# Reading a minibinder interface on the ribonuclease P protein

How does a small protein grip a surface crowded with positive charge? The target, the ribonuclease P protein component from Panacagrimonas, offers flexible arginines and lysines around an exposed strand and a hydrophobic patch. A binder must replace the water on polar groups with hydrogen bonds while covering the greasy surface beside them.

Target sequence: MTGFPRSVRLLRPAEFKRVISEGRKRRSSSFTAFEHAGQGDGAKFGITVSRKAMPRSVDRNRFKRIARESFRAAMPLPSCDVVIMAAHGARTIDRRQLATELQEYWRRLRERWPASSSS

Starting minibinder, 92 residues: QEPLYAYFQNDAEVDENGNLEIRVSYGVEDEEPKEGKVQTLESFPPEVRARLQAVLDETAGLSPEERAYELSDRVFIVLVQEGYLFKLLQEQ

Predicted structure:
């Protein structure tokens, strides 16, 4: 398998609502993450970016791409649902800084959410 | 065929007359986002309207730049919590 299955990575409307409403907030300089226990079907994530934070589409697309690549590179992850929200200072963000912060976020997430029984 | 992630773009702004305007768009991966209709306080039932008004009131003391950022985030969170985020997009 060259990637991860799309259907297990895409947050559904109810999951998105639950993560934002009931999840724990984790702040970085580049983003805020909302995280909530998943339903045992693997990690899922979604992204939100305001046009005020990033008026240009090229910057929003770069943010989304870096976030997706970081998530893919961090797999496997415990069953946890995550929403990544771009921080308001993100328009001036260094790509390396964003990638580093995301990498560290996923690493620490793994420590906070013990893997479900792997068998 | 199905995408890896969904993303939202949200804007909330206050015009020169103090009126709140909300727009949410939804996209999947690299697709261009679908823009929703502009919404105002009158688009929502009284309970949601009250929560949105509270956001306006709570941010009124911020500088205009800080307020623009806070409005976008807080309005988005209210819409998600009240179940309106996907509903607004589907009404397109």

All structures and binding changes here are computed rather than measured.

At the start, the binder's first strand pairs with the target backbone at Ile47, Val49 and Arg51, and its second helix lies against target Phe16 and Ile20. Each variant is made from the running best, initially this design.

## The rim of the interface

The first edit is leucine 4 to lysine, in a binder loop where leucine rests against target Phe4. This variant is predicted to bind about as well as the running best, and is not kept. Lys4 only grazes target Arg9, Leu10 and Phe45, while binder Glu2 gains a salt bridge to target Arg68. The loop seems able to trade contacts at little cost.

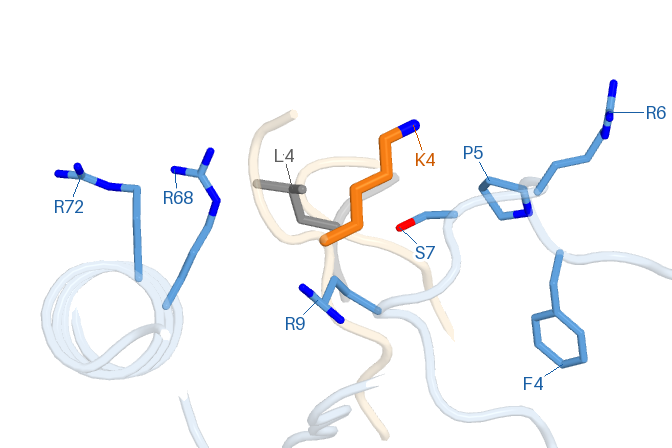
Leucine 4 to lysine, with the old side chain gray, the new one orange, and target residues including Phe4, Arg6 and Arg9 blue. In every panel, a dashed line is a polar contact in that particular model; the text goes by what most predictions agree on, which may be fewer bonds.

In the second helix, the edit tyrosine 69 to valine removes a side chain that touches target Lys52 and His88 and hydrogen-bonds to Arg91. This binder roughly matches the running best in predicted binding and is set aside. Valine still reaches Lys52 and His88 and adds target Ala53, suggesting that the ring and its hydroxyl are dispensable.

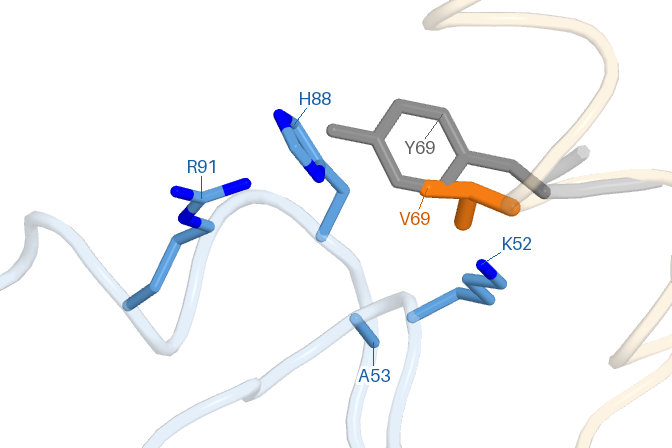
Tyrosine 69 to valine, beside target Lys52, Ala53, His88 and Arg91.

## Around target Phe16 and Arg51

The next variant combines phenylalanine 8 to tyrosine, in the first strand, with phenylalanine 76 to glutamine, in the second helix. Both original rings contact target Phe16, and Phe76 also covers target Thr48 and Met85. Binding is expected to decrease, so the edits are dropped. No reliable bound arrangement emerges. A polar amide on the hydrophobic patch is a plausible cause, but this variant cannot separate the edits.

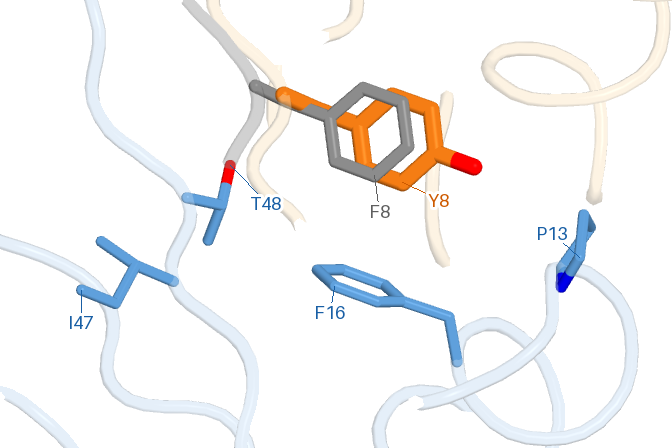
Phenylalanine 8 to tyrosine, near target Pro13, Phe16, Ile47 and Thr48.

Consider aspartate 11 to glutamine, in the first strand, with glutamate 35 to tyrosine, in a loop. Both acids meet target Arg51, Glu35 through a salt bridge. Predicted affinity is essentially unchanged, and the running best stands. Gln11 stays against Arg51, whereas Tyr35 finds no lasting partner. The salt bridge may be worth little, as is common where water competes for the charges.

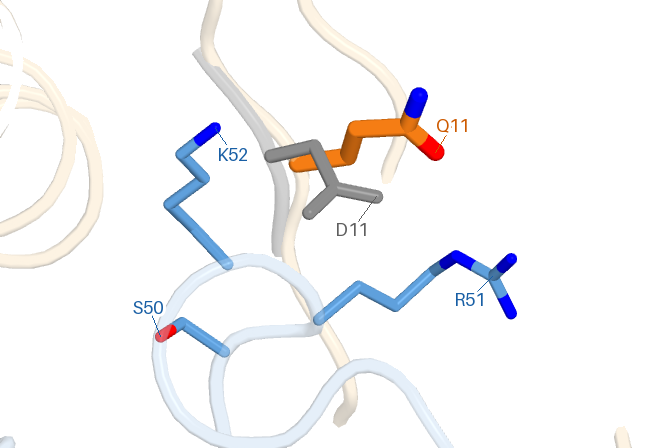
Aspartate 11 to glutamine, beside target Ser50, Arg51 and Lys52.

In the second strand, the edit serine 25 to tyrosine enlarges a residue that just brushes target Arg51. The computed verdict is weaker binding, so serine stays. The complex cannot be modelled with confidence, which leaves crowding by the ring as only a guess.

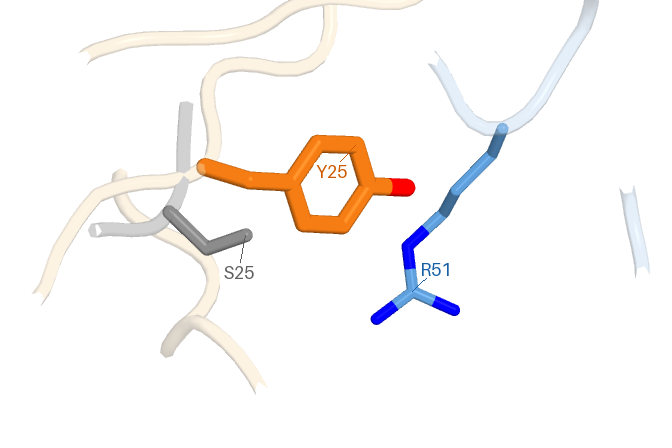
Serine 25 to tyrosine, with target Arg51.

The edit phenylalanine 8 to tyrosine returns, now with glutamate 70 to glutamine in the second helix. Phe8 touches target Phe16 and pairs with the backbone of Ile47 and Val49, while Glu70 has no consistent target contact. This variant is predicted to bind better and becomes the running best.

Tyr8 keeps the old contacts and adds a backbone hydrogen bond with target Thr48. Binder Leu4 and Gln9 also pick up target Arg72 and Val49, respectively. Gln70 still has no steady partner, so tyrosine is the likelier contributor, although neither edit is isolated. The result also points to glutamine 76 as the earlier liability.

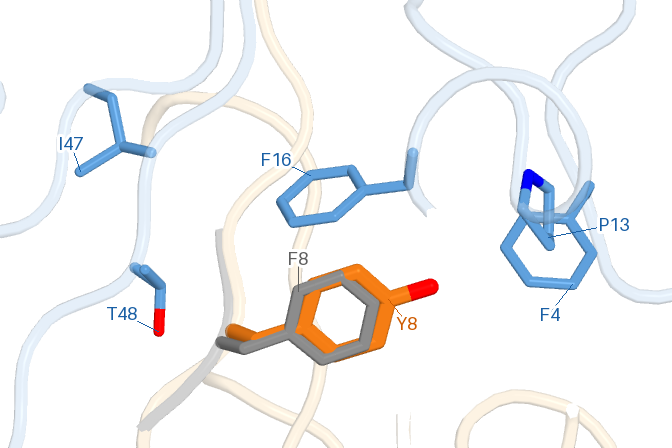
Phenylalanine 8 to tyrosine, among target Phe4, Pro13, Phe16, Ile47 and Thr48.

## The N-terminal loop and the pairing strand

Binder Leu4 now lies against target Arg68 and Arg72, and the edit is leucine 4 to isoleucine. This binder underperforms the running best in predicted binding and is discarded. Ile4 meets target Arg6 instead, while binder Pro3 and Gln9 lose target Leu10 and Val49, respectively. Since lysine is tolerated in the starting design, the trouble may be isoleucine's branching next to the backbone.

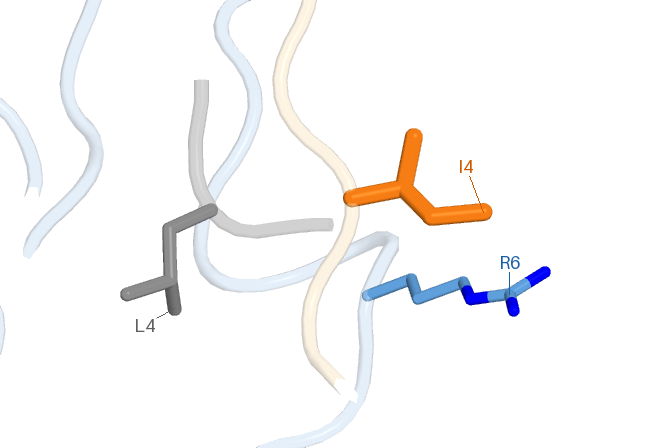
Leucine 4 to isoleucine near target Arg6, with the old binder laid onto the new pose.

The edit alanine 6 to asparagine alters a first-strand residue that pairs with target Ile47 through its backbone. Binding is expected to increase, and this variant becomes the running best. Asn6 preserves the pairing, contacts target Arg9 and Leu11, and hydrogen-bonds to the backbone of target Phe45. Nearby, binder Leu4 shifts from the target's arginines to Leu11. The amide probably helps by satisfying a backbone group that a methyl cannot.

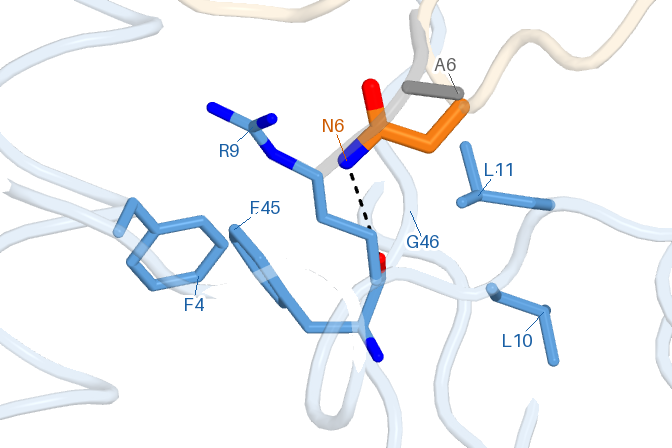
Alanine 6 to asparagine, with target Arg9, Leu11, Phe45 and Gly46.

Now take tyrosine 5 to phenylalanine together with asparagine 10 to arginine. Tyr5, in the loop, skims target Leu10 and Leu11, and Asn10 pairs with the backbone of target Val49 and Arg51. Modelled affinity is raised, and both edits are carried forward.

Phe5 forms a backbone hydrogen bond with Leu11. Arg10 retains the pairing, lies along target Val49, Ser50 and Met85, and hydrogen-bonds to the Thr48 side chain and the backbone of Thr48, Val49 and Ala86. Binder Ser25 also gains a hydrogen bond to Arg51. Arginine can apparently suit a positive target when its donors reach uncharged oxygen atoms, though the credit cannot be divided between the edits.

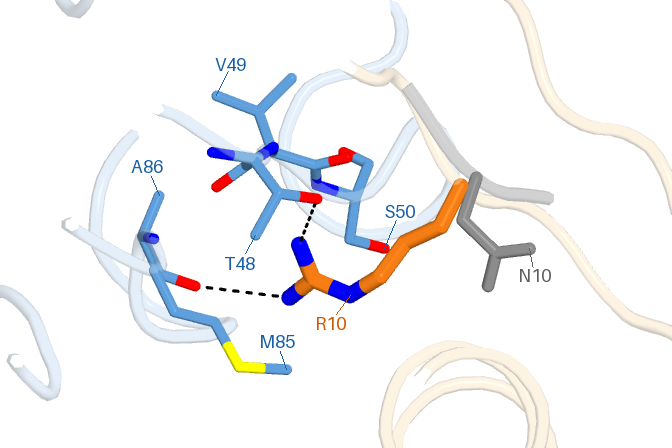
Asparagine 10 to arginine, with target Thr48, Val49, Ser50, Met85 and Ala86.

The edits glutamine 9 to serine and arginine 10 to histidine change that same arginine and its neighbour, which touches target Val49 and hydrogen-bonds to Arg60. The predicted verdict is worsened binding, and neither is kept. Ser9 makes only glancing contact. His10 keeps the strand pairing and the bond to the Thr48 side chain, but loses arginine's additional bonds to the target backbone. Both replacements may simply be too short.

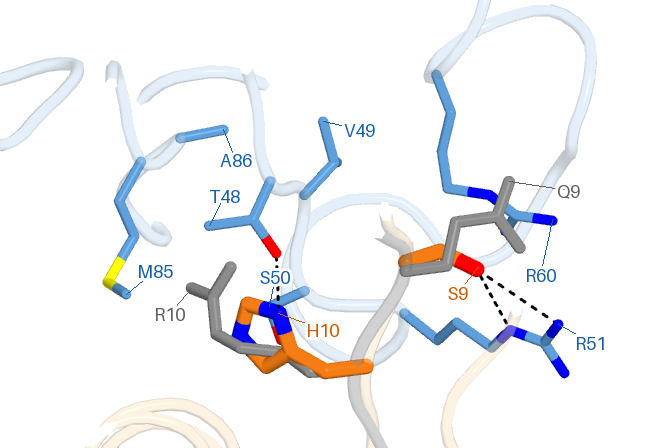
Glutamine 9 to serine and arginine 10 to histidine, with target Thr48, Val49, Arg60 and Ala86.

## The helical face

In the binder's helices, valine 80 to aspartate is paired with phenylalanine 86 to tyrosine. Val80 nestles among target Phe16, Lys17 and Ile20, and Phe86 covers target Pro13. This variant is predicted to bind far worse and is rejected. It has no trustworthy pose to inspect. Burying a carboxylate against hydrophobic residues is probably costly even with a lysine nearby, but the tyrosine may contribute too.

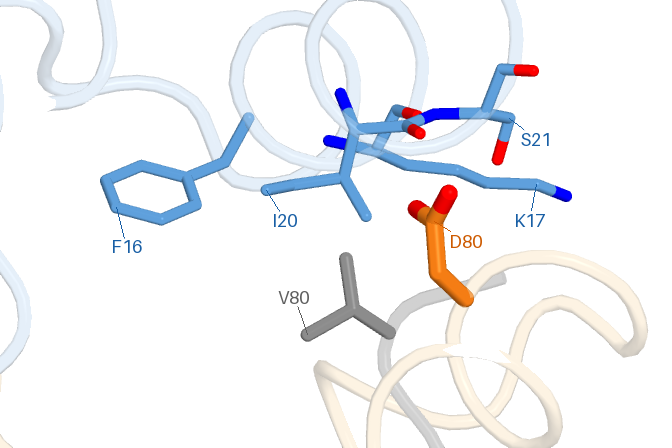
Valine 80 to aspartate, laid onto the earlier design's pose beside target Phe16, Lys17, Ile20 and Ser21.

## The strand and its charged flanks

On the first strand, tyrosine 7 to leucine accompanies glutamate 13 to isoleucine. Tyr7 spans target Ile47, Val49 and Lys64, while Glu13 forms a salt bridge with target Lys52. This binder falls far short of the running best in predicted binding and is dropped. Leu7 retains only Lys64, and Ile13 hardly reaches Lys52. Lost packing and lost charge pairing could both matter.

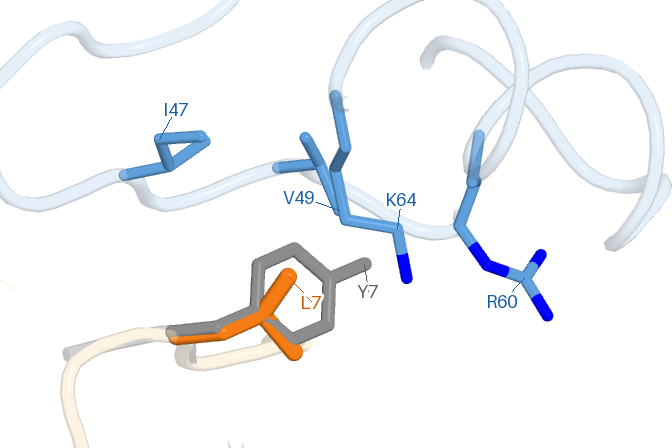
Tyrosine 7 to leucine, with target Ile47, Val49, Arg60 and Lys64.

Next come aspartate 11 to glutamate and, in the second helix, serine 72 to arginine. Asp11 rests against target Arg51 and Lys52, and Ser72 lightly touches target Ser50 and Lys52. Binding is expected to decrease, so the running best stands. Glu11 gains a salt bridge to Arg51, and Arg72 hydrogen-bonds to Ser50 and contacts Lys52. However, binder Ser25 loses its bond to Arg51, and binder Ala68 and Tyr69 lose Lys52. The longer side chains seem to displace more useful contacts.

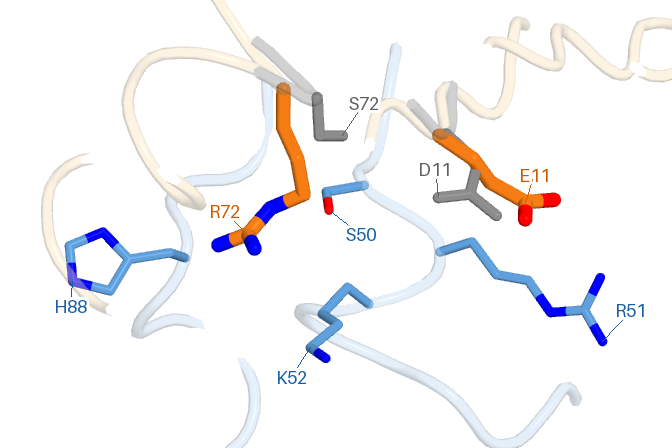
Aspartate 11 to glutamate and serine 72 to arginine, with target Ser50, Arg51, Lys52 and His88.

Consider aspartate 30 to glycine, in a binder loop where the acid forms a salt bridge with target Arg9. Predicted affinity is lowered, and aspartate stays. Gly30 has no stable target contact, binder Asn6 loses Arg9, and binder Leu4 and Phe5 lose target Leu11. The bridge may organise this whole corner, or glycine may loosen the loop.

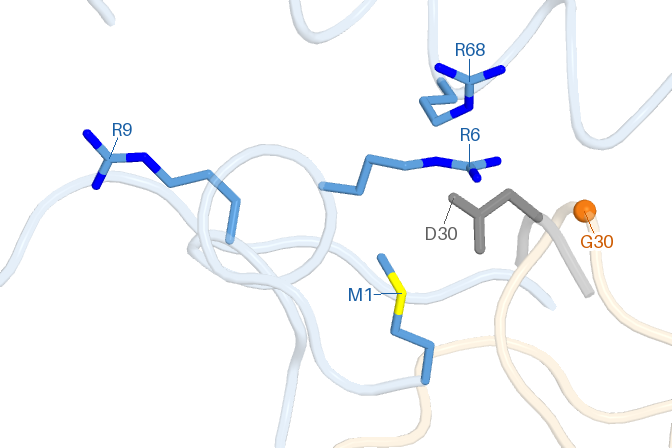
Aspartate 30 to glycine, near target Arg6, Arg9 and Arg68.

The edit glutamine 9 to histidine revisits the strand residue that contacts target Val49 and Arg60. The computed verdict is much weaker binding, and the edit is rejected. His9 keeps both partners, including the hydrogen bond to Arg60, and adds target Arg51, so its own contacts do not explain the drop. Binder Asn6 loses its bond to target Phe45 and binder Tyr7 loses Val49, hinting that the ring disturbs the strand's fit.

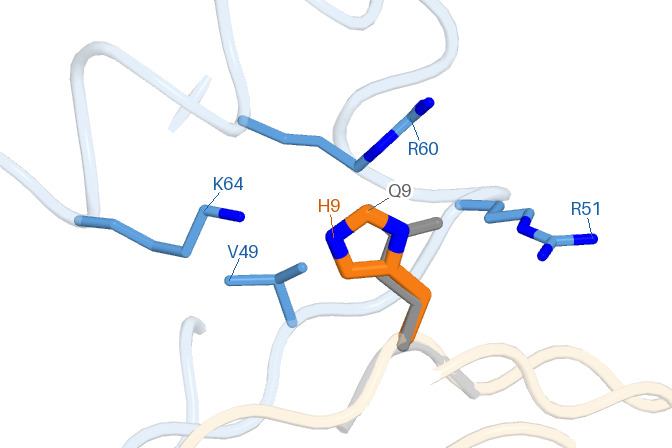
Glutamine 9 to histidine, with target Val49, Arg51, Arg60 and Lys64.

On its own, tyrosine 7 to leucine removes the ring lying across target Ile47, Val49 and Lys64. This variant is predicted to bind worse and is not kept. Leucine again holds only Lys64, suggesting that the ring's breadth matters. The loss is smaller than with isoleucine 13 alongside, which implies that Glu13 contributes as well.

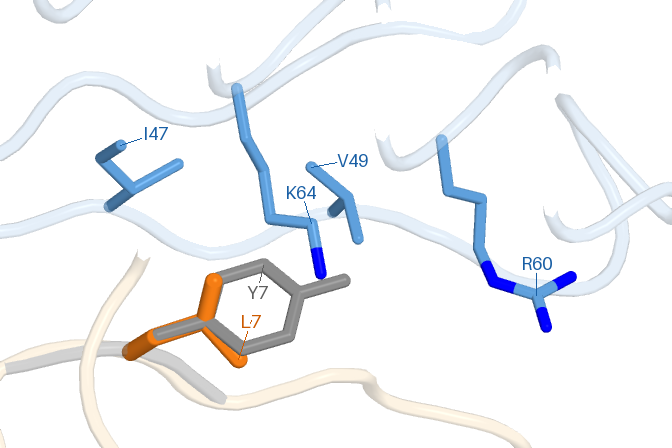
Tyrosine 7 to leucine, beside target Ile47, Val49, Arg60 and Lys64.

## The whole interface

The best design overall carries tyrosine 5 to phenylalanine, alanine 6 to asparagine, phenylalanine 8 to tyrosine, asparagine 10 to arginine and glutamate 70 to glutamine. It is predicted to bind far better than the start, with a confidently modelled interface.

Final sequence: QEPLFNYYQRDAEVDENGNLEIRVSYGVEDEEPKEGKVQTLESFPPEVRARLQAVLDETAGLSPEERAYQLSDRVFIVLVQEGYLFKLLQEQ

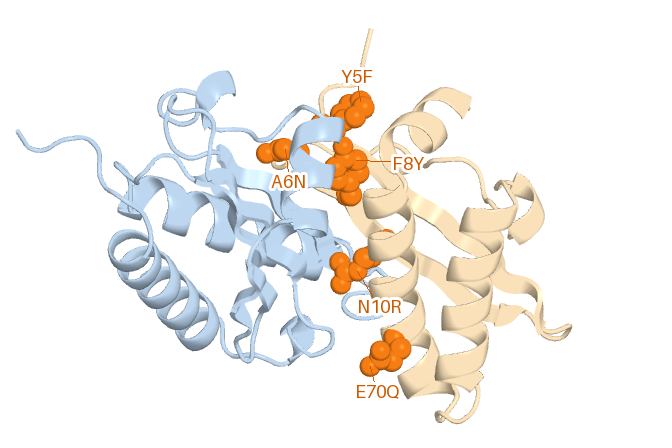
The final complex, with the target pale blue, the binder pale orange, and side chains that differ from the start as orange spheres.

The predictions favor a binder strand that pairs with target Ile47, Val49 and Arg51 and adds side-chain hydrogen bonds to the target backbone, as Asn6 and Arg10 do. Between these binder residues, they favor aromatic rings at positions 7 and 8 and glutamine at 9. Hydrophobic Phe76 and Val80 appear to suit the patch around target Phe16, and acids at binder positions 13 and 30 suit target Lys52 and Arg9. Binder positions 35 and 69 seem more forgiving.

The predictions argue against isoleucine at binder position 4, leucine at 7, histidine at 9, tyrosine at 25 and glycine at 30. Less certainly, because the edits come in pairs, they also discourage shortening positions 9 and 10, placing polar groups on the hydrophobic patch, and crowding target Arg51 and Lys52 with longer side chains.